Student: The target is a HEPN domain-containing protein from Clostridia.

Target sequence: MSLHRYAIKLNETTASAAVLKCLRLCFPNQSLSQLRTIVQTHSYLYCSDQEKDSADGLQILARLLEHLDRAHLEAELWEEWRGTPSAPWQGRPICREALVQAIQRMRDIYREVLYDTEREVEGVISPEAAADIEKEVSECFP

Starting minibinder: KLKKEIRKIAKELVNFIIQFEREIARLIESGDDLEESEEDLEEILKEYYREKPLRYIKFIKKKK

Structure prediction before any mutation:
């Protein structure tokens, strides 16, 4: 049960063919009817549960923004929280920089964990191990 | 392989640390009495950074 999430919704509420085509590329498993409803009701296209899959969810949001930018579709980013699973969500719009900073923080923590683990297991961090860690970090958090 | 398992556990630890940081941030934003929370937070931080990495390292040592 989620207590904190990032979310994205499209500023445009007209579900034109161009809009739906773009969204089908991002959500191939959703029907056109579902996507049309989401756009027309100004609902969230995607919500990232930051307590369960924070890294994957933020990467999906970043890819969504990139696709929307290429299609010249404006979007709102939101950060929301609640005190209990039954409480209503409270939230605020956030800028792209806030999302970038969240991803950067996860990247920094992952790097630190991998370096700490290598030091504990091997006693030192060889240049080869450091290069492998940096490659892994950049592949997980581009 | 062992490397893949280590990295899977490391990602789980990232999520855990992020949740903890957000909990601290929420306490600060709420204006709660931080003095009582600070003592609890320090102990929790020690457990997070000690217990999770130590458990993880012990797991790796058992594999070797």
């Amino acid at each position: 049960m989620s207590l904190h999430r990032y979310a994205i919704k499209l500023n445009e509420t007209t579900a034109s063919a161009a809009v739906l085509k773009c969204l089908r590329l991002c959500f191939p498993n959703q029907s056109l009817s579902q996507l049309r409803t989401i756009v027309q009701t100004h609902s969230y296209l995607y919500c990232s549960d930051q307590e369960k899959d924070s890294a994957d969810g933020l990467q999906i949001l970043a890819r969504l923004l990139e696709h929307l930018d290429r299609a010249h579709l404006e979007a709102e980013l939101w950060e929301e929280w609640r005190g209990t699973p039954s409480a209503p969500w409270q939230g605020r719009p956030i800028c792209r920089e806030a999302l970038v900073q969240a991803i950067q923080r996860m990247r920094d923590i992952y790097r630190e964990v991998l370096y700490d683990t290598e030091r504990e297991v091997e006693g030192v961090i060889s240049p080869e191990a450091a290069a492998d860690i940096e490659k892994e970090v950049s592949e997980c958090f581009p | 392989k062992l490397k893949k398992e280590i990295r899977k556990i490391a990602k789980e630890l990232v999520n855990f640390i992020i949740q903890f940081e957000r909990e601290i941030a929420r306490l600060i934003e709420s204006g709660d009495d931080l003095e009582e929370s600070e003592e609890d937070l320090e102990e929790i931080l020690k457990e997070y950074y000690r217990e999770k990495p130590l458990r993880y390292i012990k797991f790796i040592k058992k594999k070797k």

The structures and effects discussed here come from a structural model, so they are plausible predictions that no experiment has checked.

Student: The first round is K64H, at the binder's C-terminus. What happens?

Tutor: It ranks about the same, so K64 stays. The model cannot place the starting binder on the target with confidence, and H64 finds no consistent partner there.

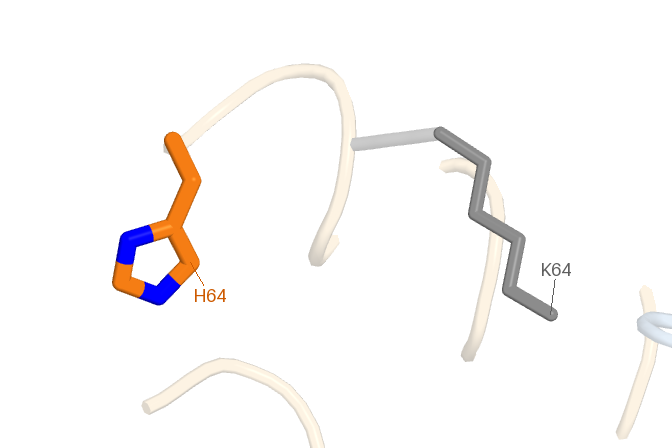
K64H, with the old binder overlaid on the new pose and no target residue near enough to draw; close-ups show the old side chain in gray, the new in orange and target residues in blue. Throughout, dashed lines are the polar contacts of just the one model drawn; a bond that most other predictions lack is treated as absent in the text.

Student: What about K1S, at the other end?

Tutor: This version is predicted to bind more tightly and becomes the best design so far. The binder now has a defined pose, yet S1 makes no lasting contact with the target, so the contacts don't explain the gain.

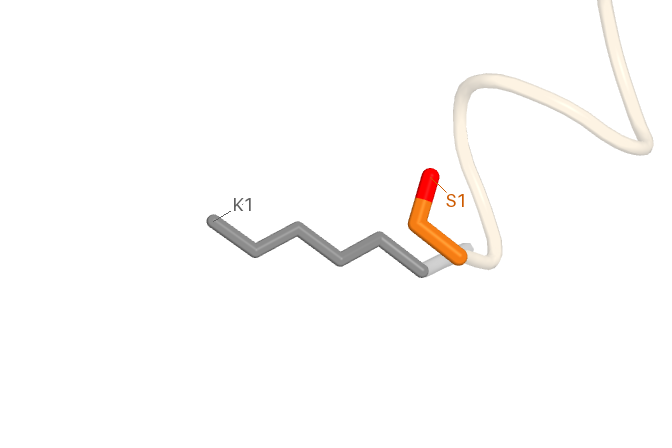
K1S, with no target residue close enough to show.

Student: How does I17T do, in the binder's first helix?

Tutor: The predicted effect is neutral, and I17 stays. Both side chains rest against the target's I109, and the binder's R22 picks up a contact with target E79. Threonine is branched like isoleucine, which may let it cover the same spot despite being smaller and more polar.

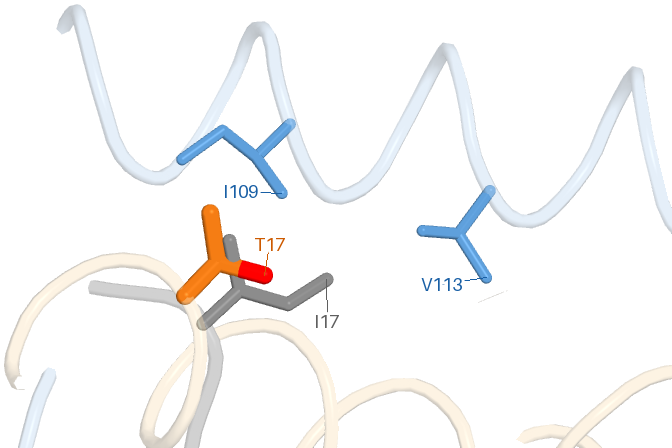
I17T beside target residues I109 and V113.

Student: And Q19R, a little further along?

Tutor: The ranking hardly moves, so Q19 remains. The glutamine hydrogen-bonds to the target's H4, while arginine only grazes target E51. Giving up that hydrogen bond appears to cost little.

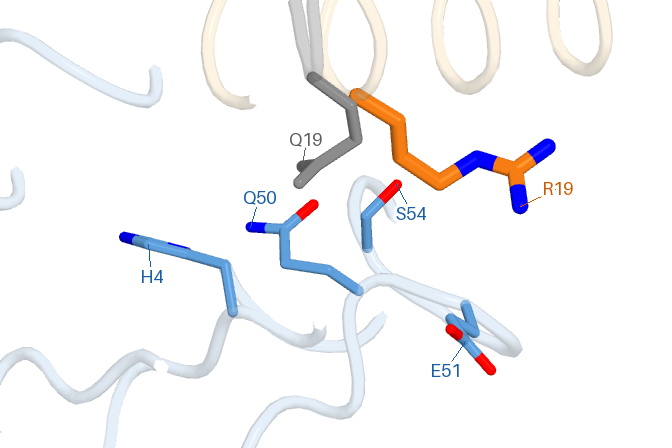
Q19R with target residues H4, Q50, E51 and S54.

Student: What does K11E do?

Tutor: The binder is predicted to bind more weakly, and the mutation is dropped. K11 lies against the target's Y110 and C140, and with glutamate the pose becomes uncertain. Lysine offers a long hydrocarbon stem with a positive tip. Glutamate shortens the stem and reverses the charge near acidic target residues such as E136, and either change could matter.

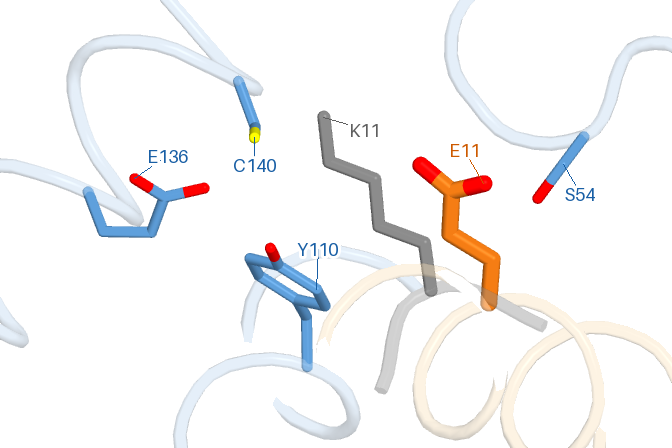
K11E with target residues S54, Y110, E136 and C140.

Student: How does R7H compare with the best design so far?

Tutor: It ranks about level, and R7 is kept. Arginine forms salt bridges with the target's D132 and E136. Histidine loses them but still leans on E136, while the binder's R22 loses contact with target Y6. Those salt bridges look dispensable in this design.

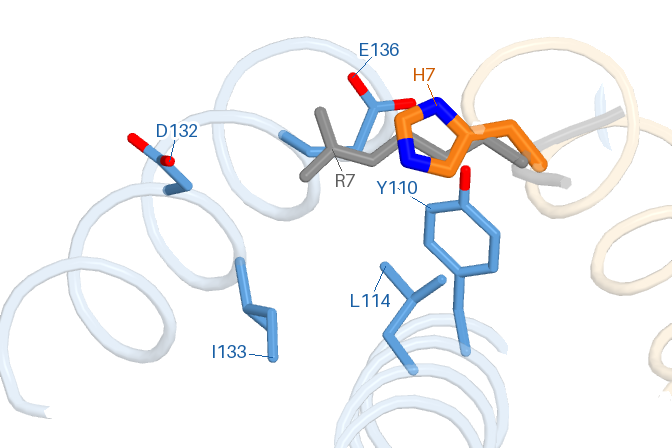
R7H among target residues Y110, L114, D132, I133 and E136.

Student: What about K3N, near the start of that helix?

Tutor: The predicted effect is negative, so K3 stays. The lysine forms a salt bridge with the target's D132, and with asparagine the model no longer settles on a pose. A short, neutral side chain probably cannot replace that charge pairing.

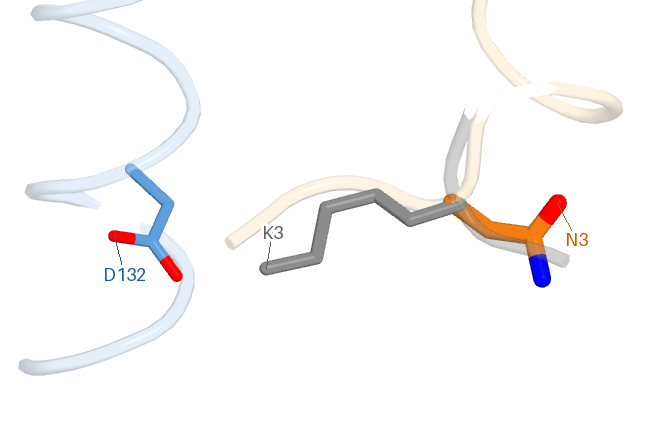
K3N next to target residue D132.

Student: E21D keeps the charge. How does it fare?

Tutor: It ranks lower and is discarded. The binder's E21 pairs with the target's R105, whereas the aspartate version has no reliable placement. Aspartate is one carbon shorter and less favorable in a helix, so reach or helix stability may matter as well as charge.

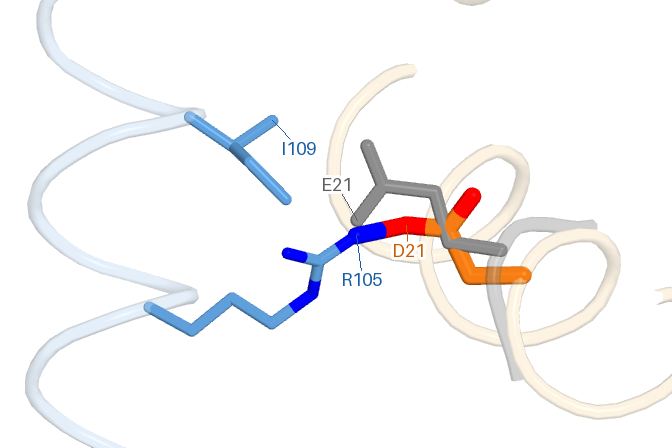
E21D with target residues R105 and I109.

Student: Back at position 11, what happens with K11I?

Tutor: Weaker binding is predicted, and K11 is retained. The lysine's contacts with target Y110 and C140 again give way to an uncertain pose. Since neither an acidic nor a branched hydrophobic residue substitutes, I infer that the site favors lysine's flexible length, its positive tip, or both.

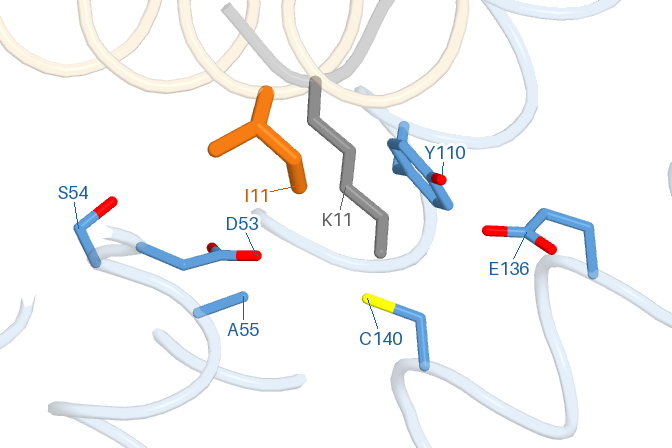
K11I with target residues D53, S54, A55, Y110, E136 and C140.

Student: What does L54Y do in the binder's second helix?

Tutor: The predicted effect is negligible, so L54 stays. Neither leucine nor tyrosine keeps up a contact with the target, and the larger ring adds nothing evident to the interface.

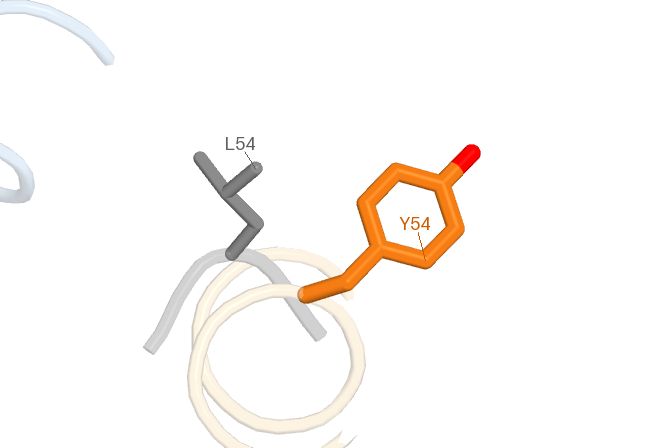
L54Y, with the old binder overlaid on the new pose and no target residue within drawing range.

Student: And Q19N?

Tutor: It ranks about the same, and Q19 is kept. The shorter amide only brushes the target's H4, where glutamine makes a hydrogen bond. Together with the arginine result, this suggests that the position tolerates quite different polar side chains.

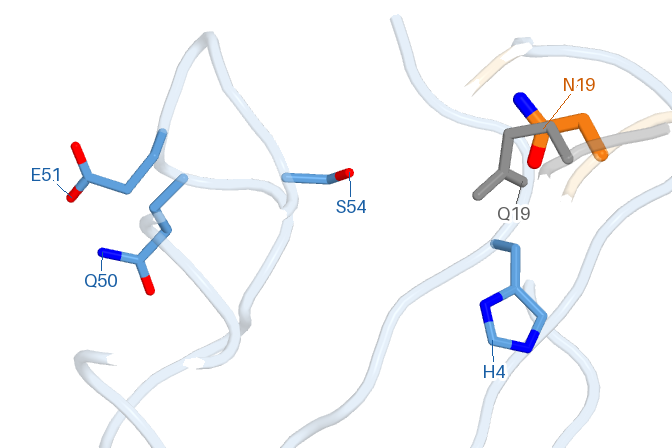
Q19N with target residues H4, Q50, E51 and S54.

Student: How about N15S?

Tutor: Predicted binding is essentially unchanged, so N15 remains. Asparagine sits against the target's S54 and hydrogen-bonds to its backbone. Serine makes only glancing contact with target Q50, S54 and A55, so that hydrogen bond seems not to be decisive.

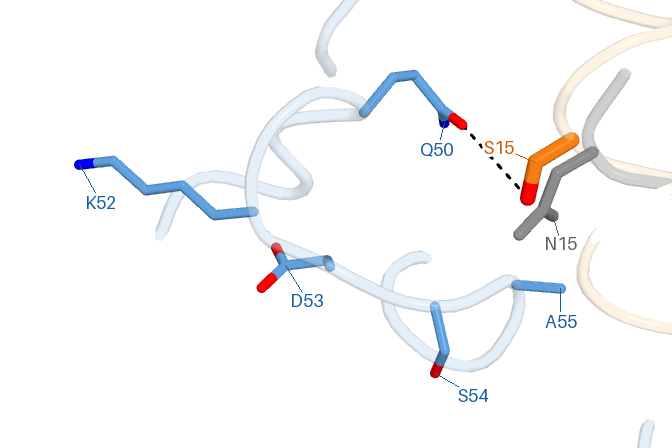
N15S with target residues Q50, K52, D53, S54 and A55.

Student: What is the result of K3P?

Tutor: This design ranks lower, and K3 stays. Proline cannot make the salt bridge to the target's D132, and the pose is again uncertain. It might also alter the start of the helix, but the simplest explanation covering both proline and asparagine is the missing positive side chain.

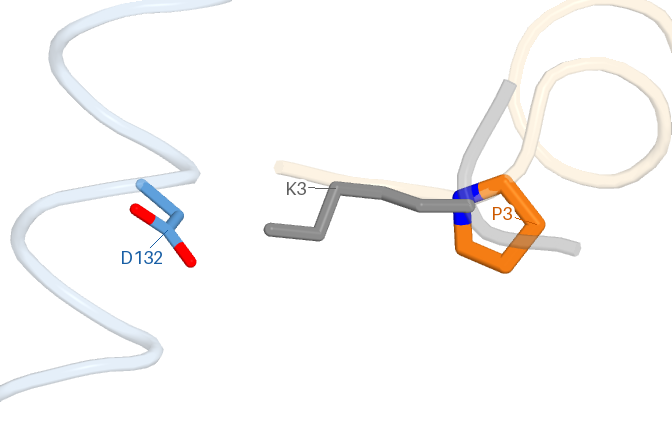
K3P next to target residue D132.

Student: What does V14A do, in the middle of the first helix?

Tutor: It is predicted to bind more tightly, making it the best design so far. Valine touches the target's M106, I109 and Y110, and alanine keeps I109 and Y110. The binder's A10 now meets target L114, and its Q19 hydrogen-bonds to target S2. Binder R22 trades its contacts with target Y6 for a backbone hydrogen bond with W81. Alanine is small and favors helices, so it may let this helix settle more snugly against the hydrophobic patch.

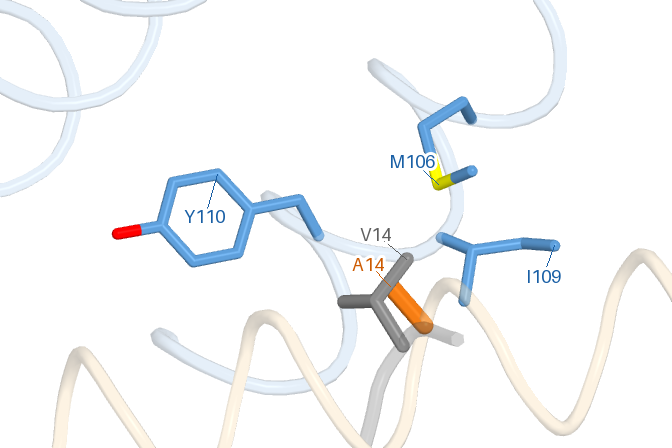
V14A facing target residues M106, I109 and Y110.

Student: One helical turn on, what about I18T?

Tutor: There is no real change in rank, and I18 stays. Isoleucine spans the target's R105, M106 and I109, while threonine keeps just M106, and the binder's Q19 stops resting on target H4. The contacts don't explain why this thinner packing costs so little.

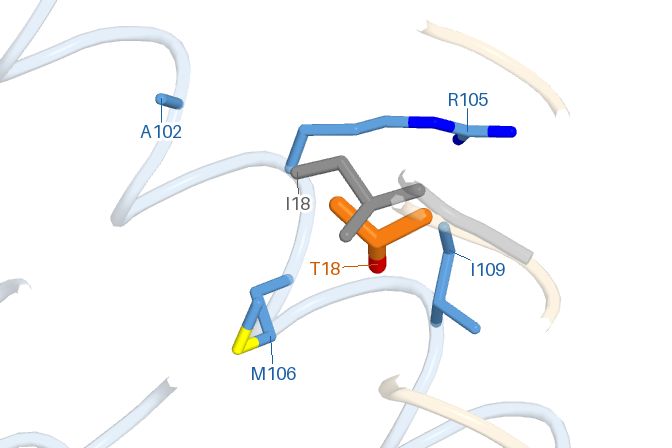
I18T with target residues A102, R105, M106 and I109.

Student: How does P53K turn out, in the second helix?

Tutor: The predicted effect is positive, and this becomes the best design so far. Proline has no stable contact, but lysine forms salt bridges with the target's E112 and D116 and lies against D116. A positive side chain suits that acidic patch, and removing proline may also steady the helix.

The first helix changes its contacts too. Binder K8 pairs with target D53, binder K11 hydrogen-bonds to target Q59, and binder E12 meets target A55. Meanwhile, the binder's N15 and Q19 lose their packing against target S54 and H4, respectively.

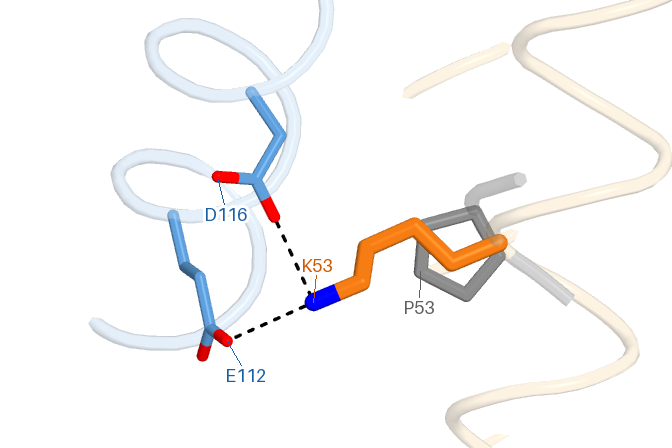
P53K with target residues E112 and D116.

Student: And Y49D, in the same helix?

Tutor: The design is predicted to bind more weakly, so Y49 is kept. Tyrosine lies against the target's I109 and E112 and hydrogen-bonds to E112, while aspartate holds on to nothing. Losing the ring and bringing a negative charge toward an acidic surface probably both hurt.

Elsewhere, the binder's K8 and K11 lose their salt bridges to target D53 and D56. Binder Y56 gains a contact with target V121, and binder E12 is no longer close to the like-charged target D53, but these evidently don't compensate.

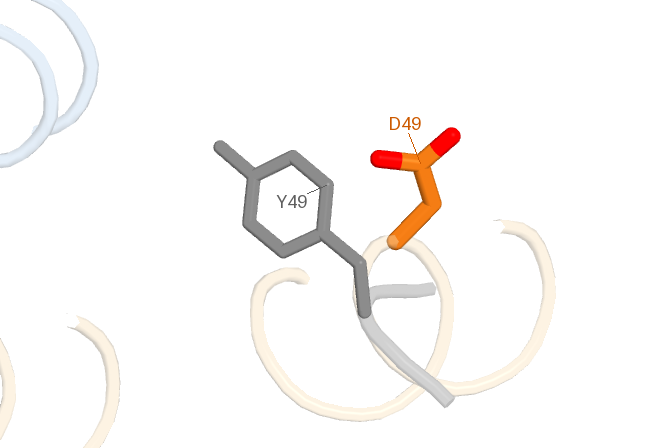
Y49D, with the old binder overlaid on the new pose and no target residue near enough to show.

Student: What happens with E5L, early in the first helix?

Tutor: It ranks higher and is carried forward. Neither glutamate nor leucine has a persistent target contact, so the effect is presumably indirect, perhaps through the binder's own packing. In its second helix, I57 gains contact with target T117, and K61 with target V121. The binder's K8, E12 and Q19 lose their links to target D53, A55 and S2, respectively.

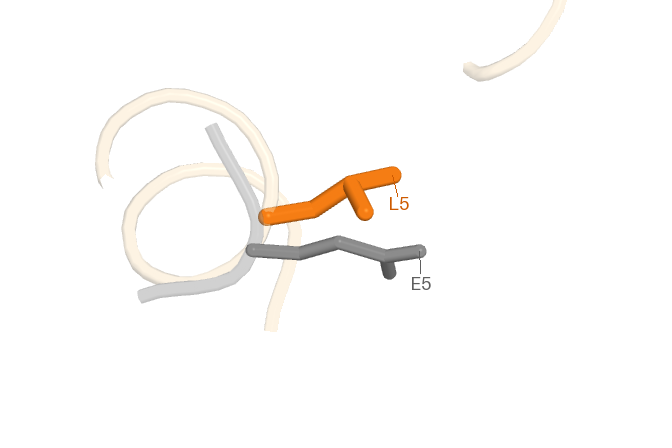
E5L, with no target residue close enough to draw.

Student: Which design is best overall?

Tutor: The one combining K1S, E5L, V14A and P53K. It ranks far higher than the start, and the model is confident about its interface.

Final sequence: SLKKLIRKIAKELANFIIQFEREIARLIESGDDLEESEEDLEEILKEYYREKKLRYIKFIKKKK

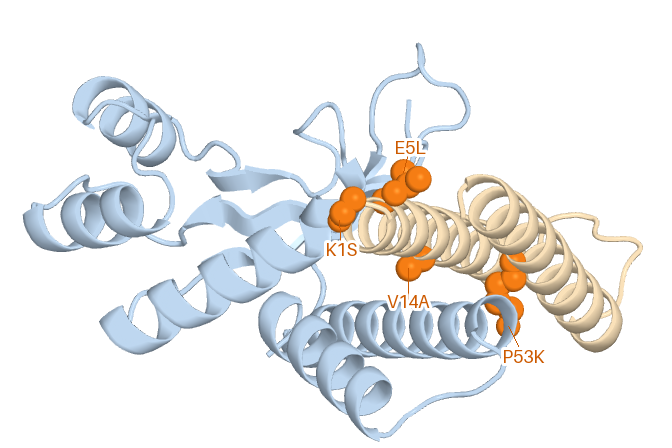
The final complex, with the target in pale blue, the binder in pale orange and side chains that differ from the start as orange spheres.

Student: So what does this target want from a binder?

Tutor: The predictions favor two helices covering the hydrophobic surface around the target's M106, I109, Y110, V113 and L114. The binder's A10, L13, A14, I17 and I18 supply the first helix's packing. At position 14, small alanine is preferred to valine, while 17 and 18 each tolerate threonine. From the second helix, an aromatic Y49 covers target I109, E112 and V113, and binder Y56 and I57 extend the packing to target T117.

Around that center, they favor long side chains of complementary charge. In the final model, binder K3 pairs with target D132, binder E21 with target R105, and binder K53 with target D116. Binder K11 rests on target Y110 while reaching D56 and Q59. The binder's R22, E29, K61 and K64 also form salt bridges, though the rounds don't establish their value. Binder positions 7, 15 and 19 accept the substitutions tried, so a modelled polar contact is not always a necessary one.

The changes to avoid, on these predictions, are replacing the binder's K3 or K11 with shorter residues lacking a positive charge, shortening E21, and putting aspartate at 49. Lysine is favored over proline at 53. Positions outside the interface also deserve attention, since serine at 1 and leucine at 5 improve predicted binding without any steady contact of their own.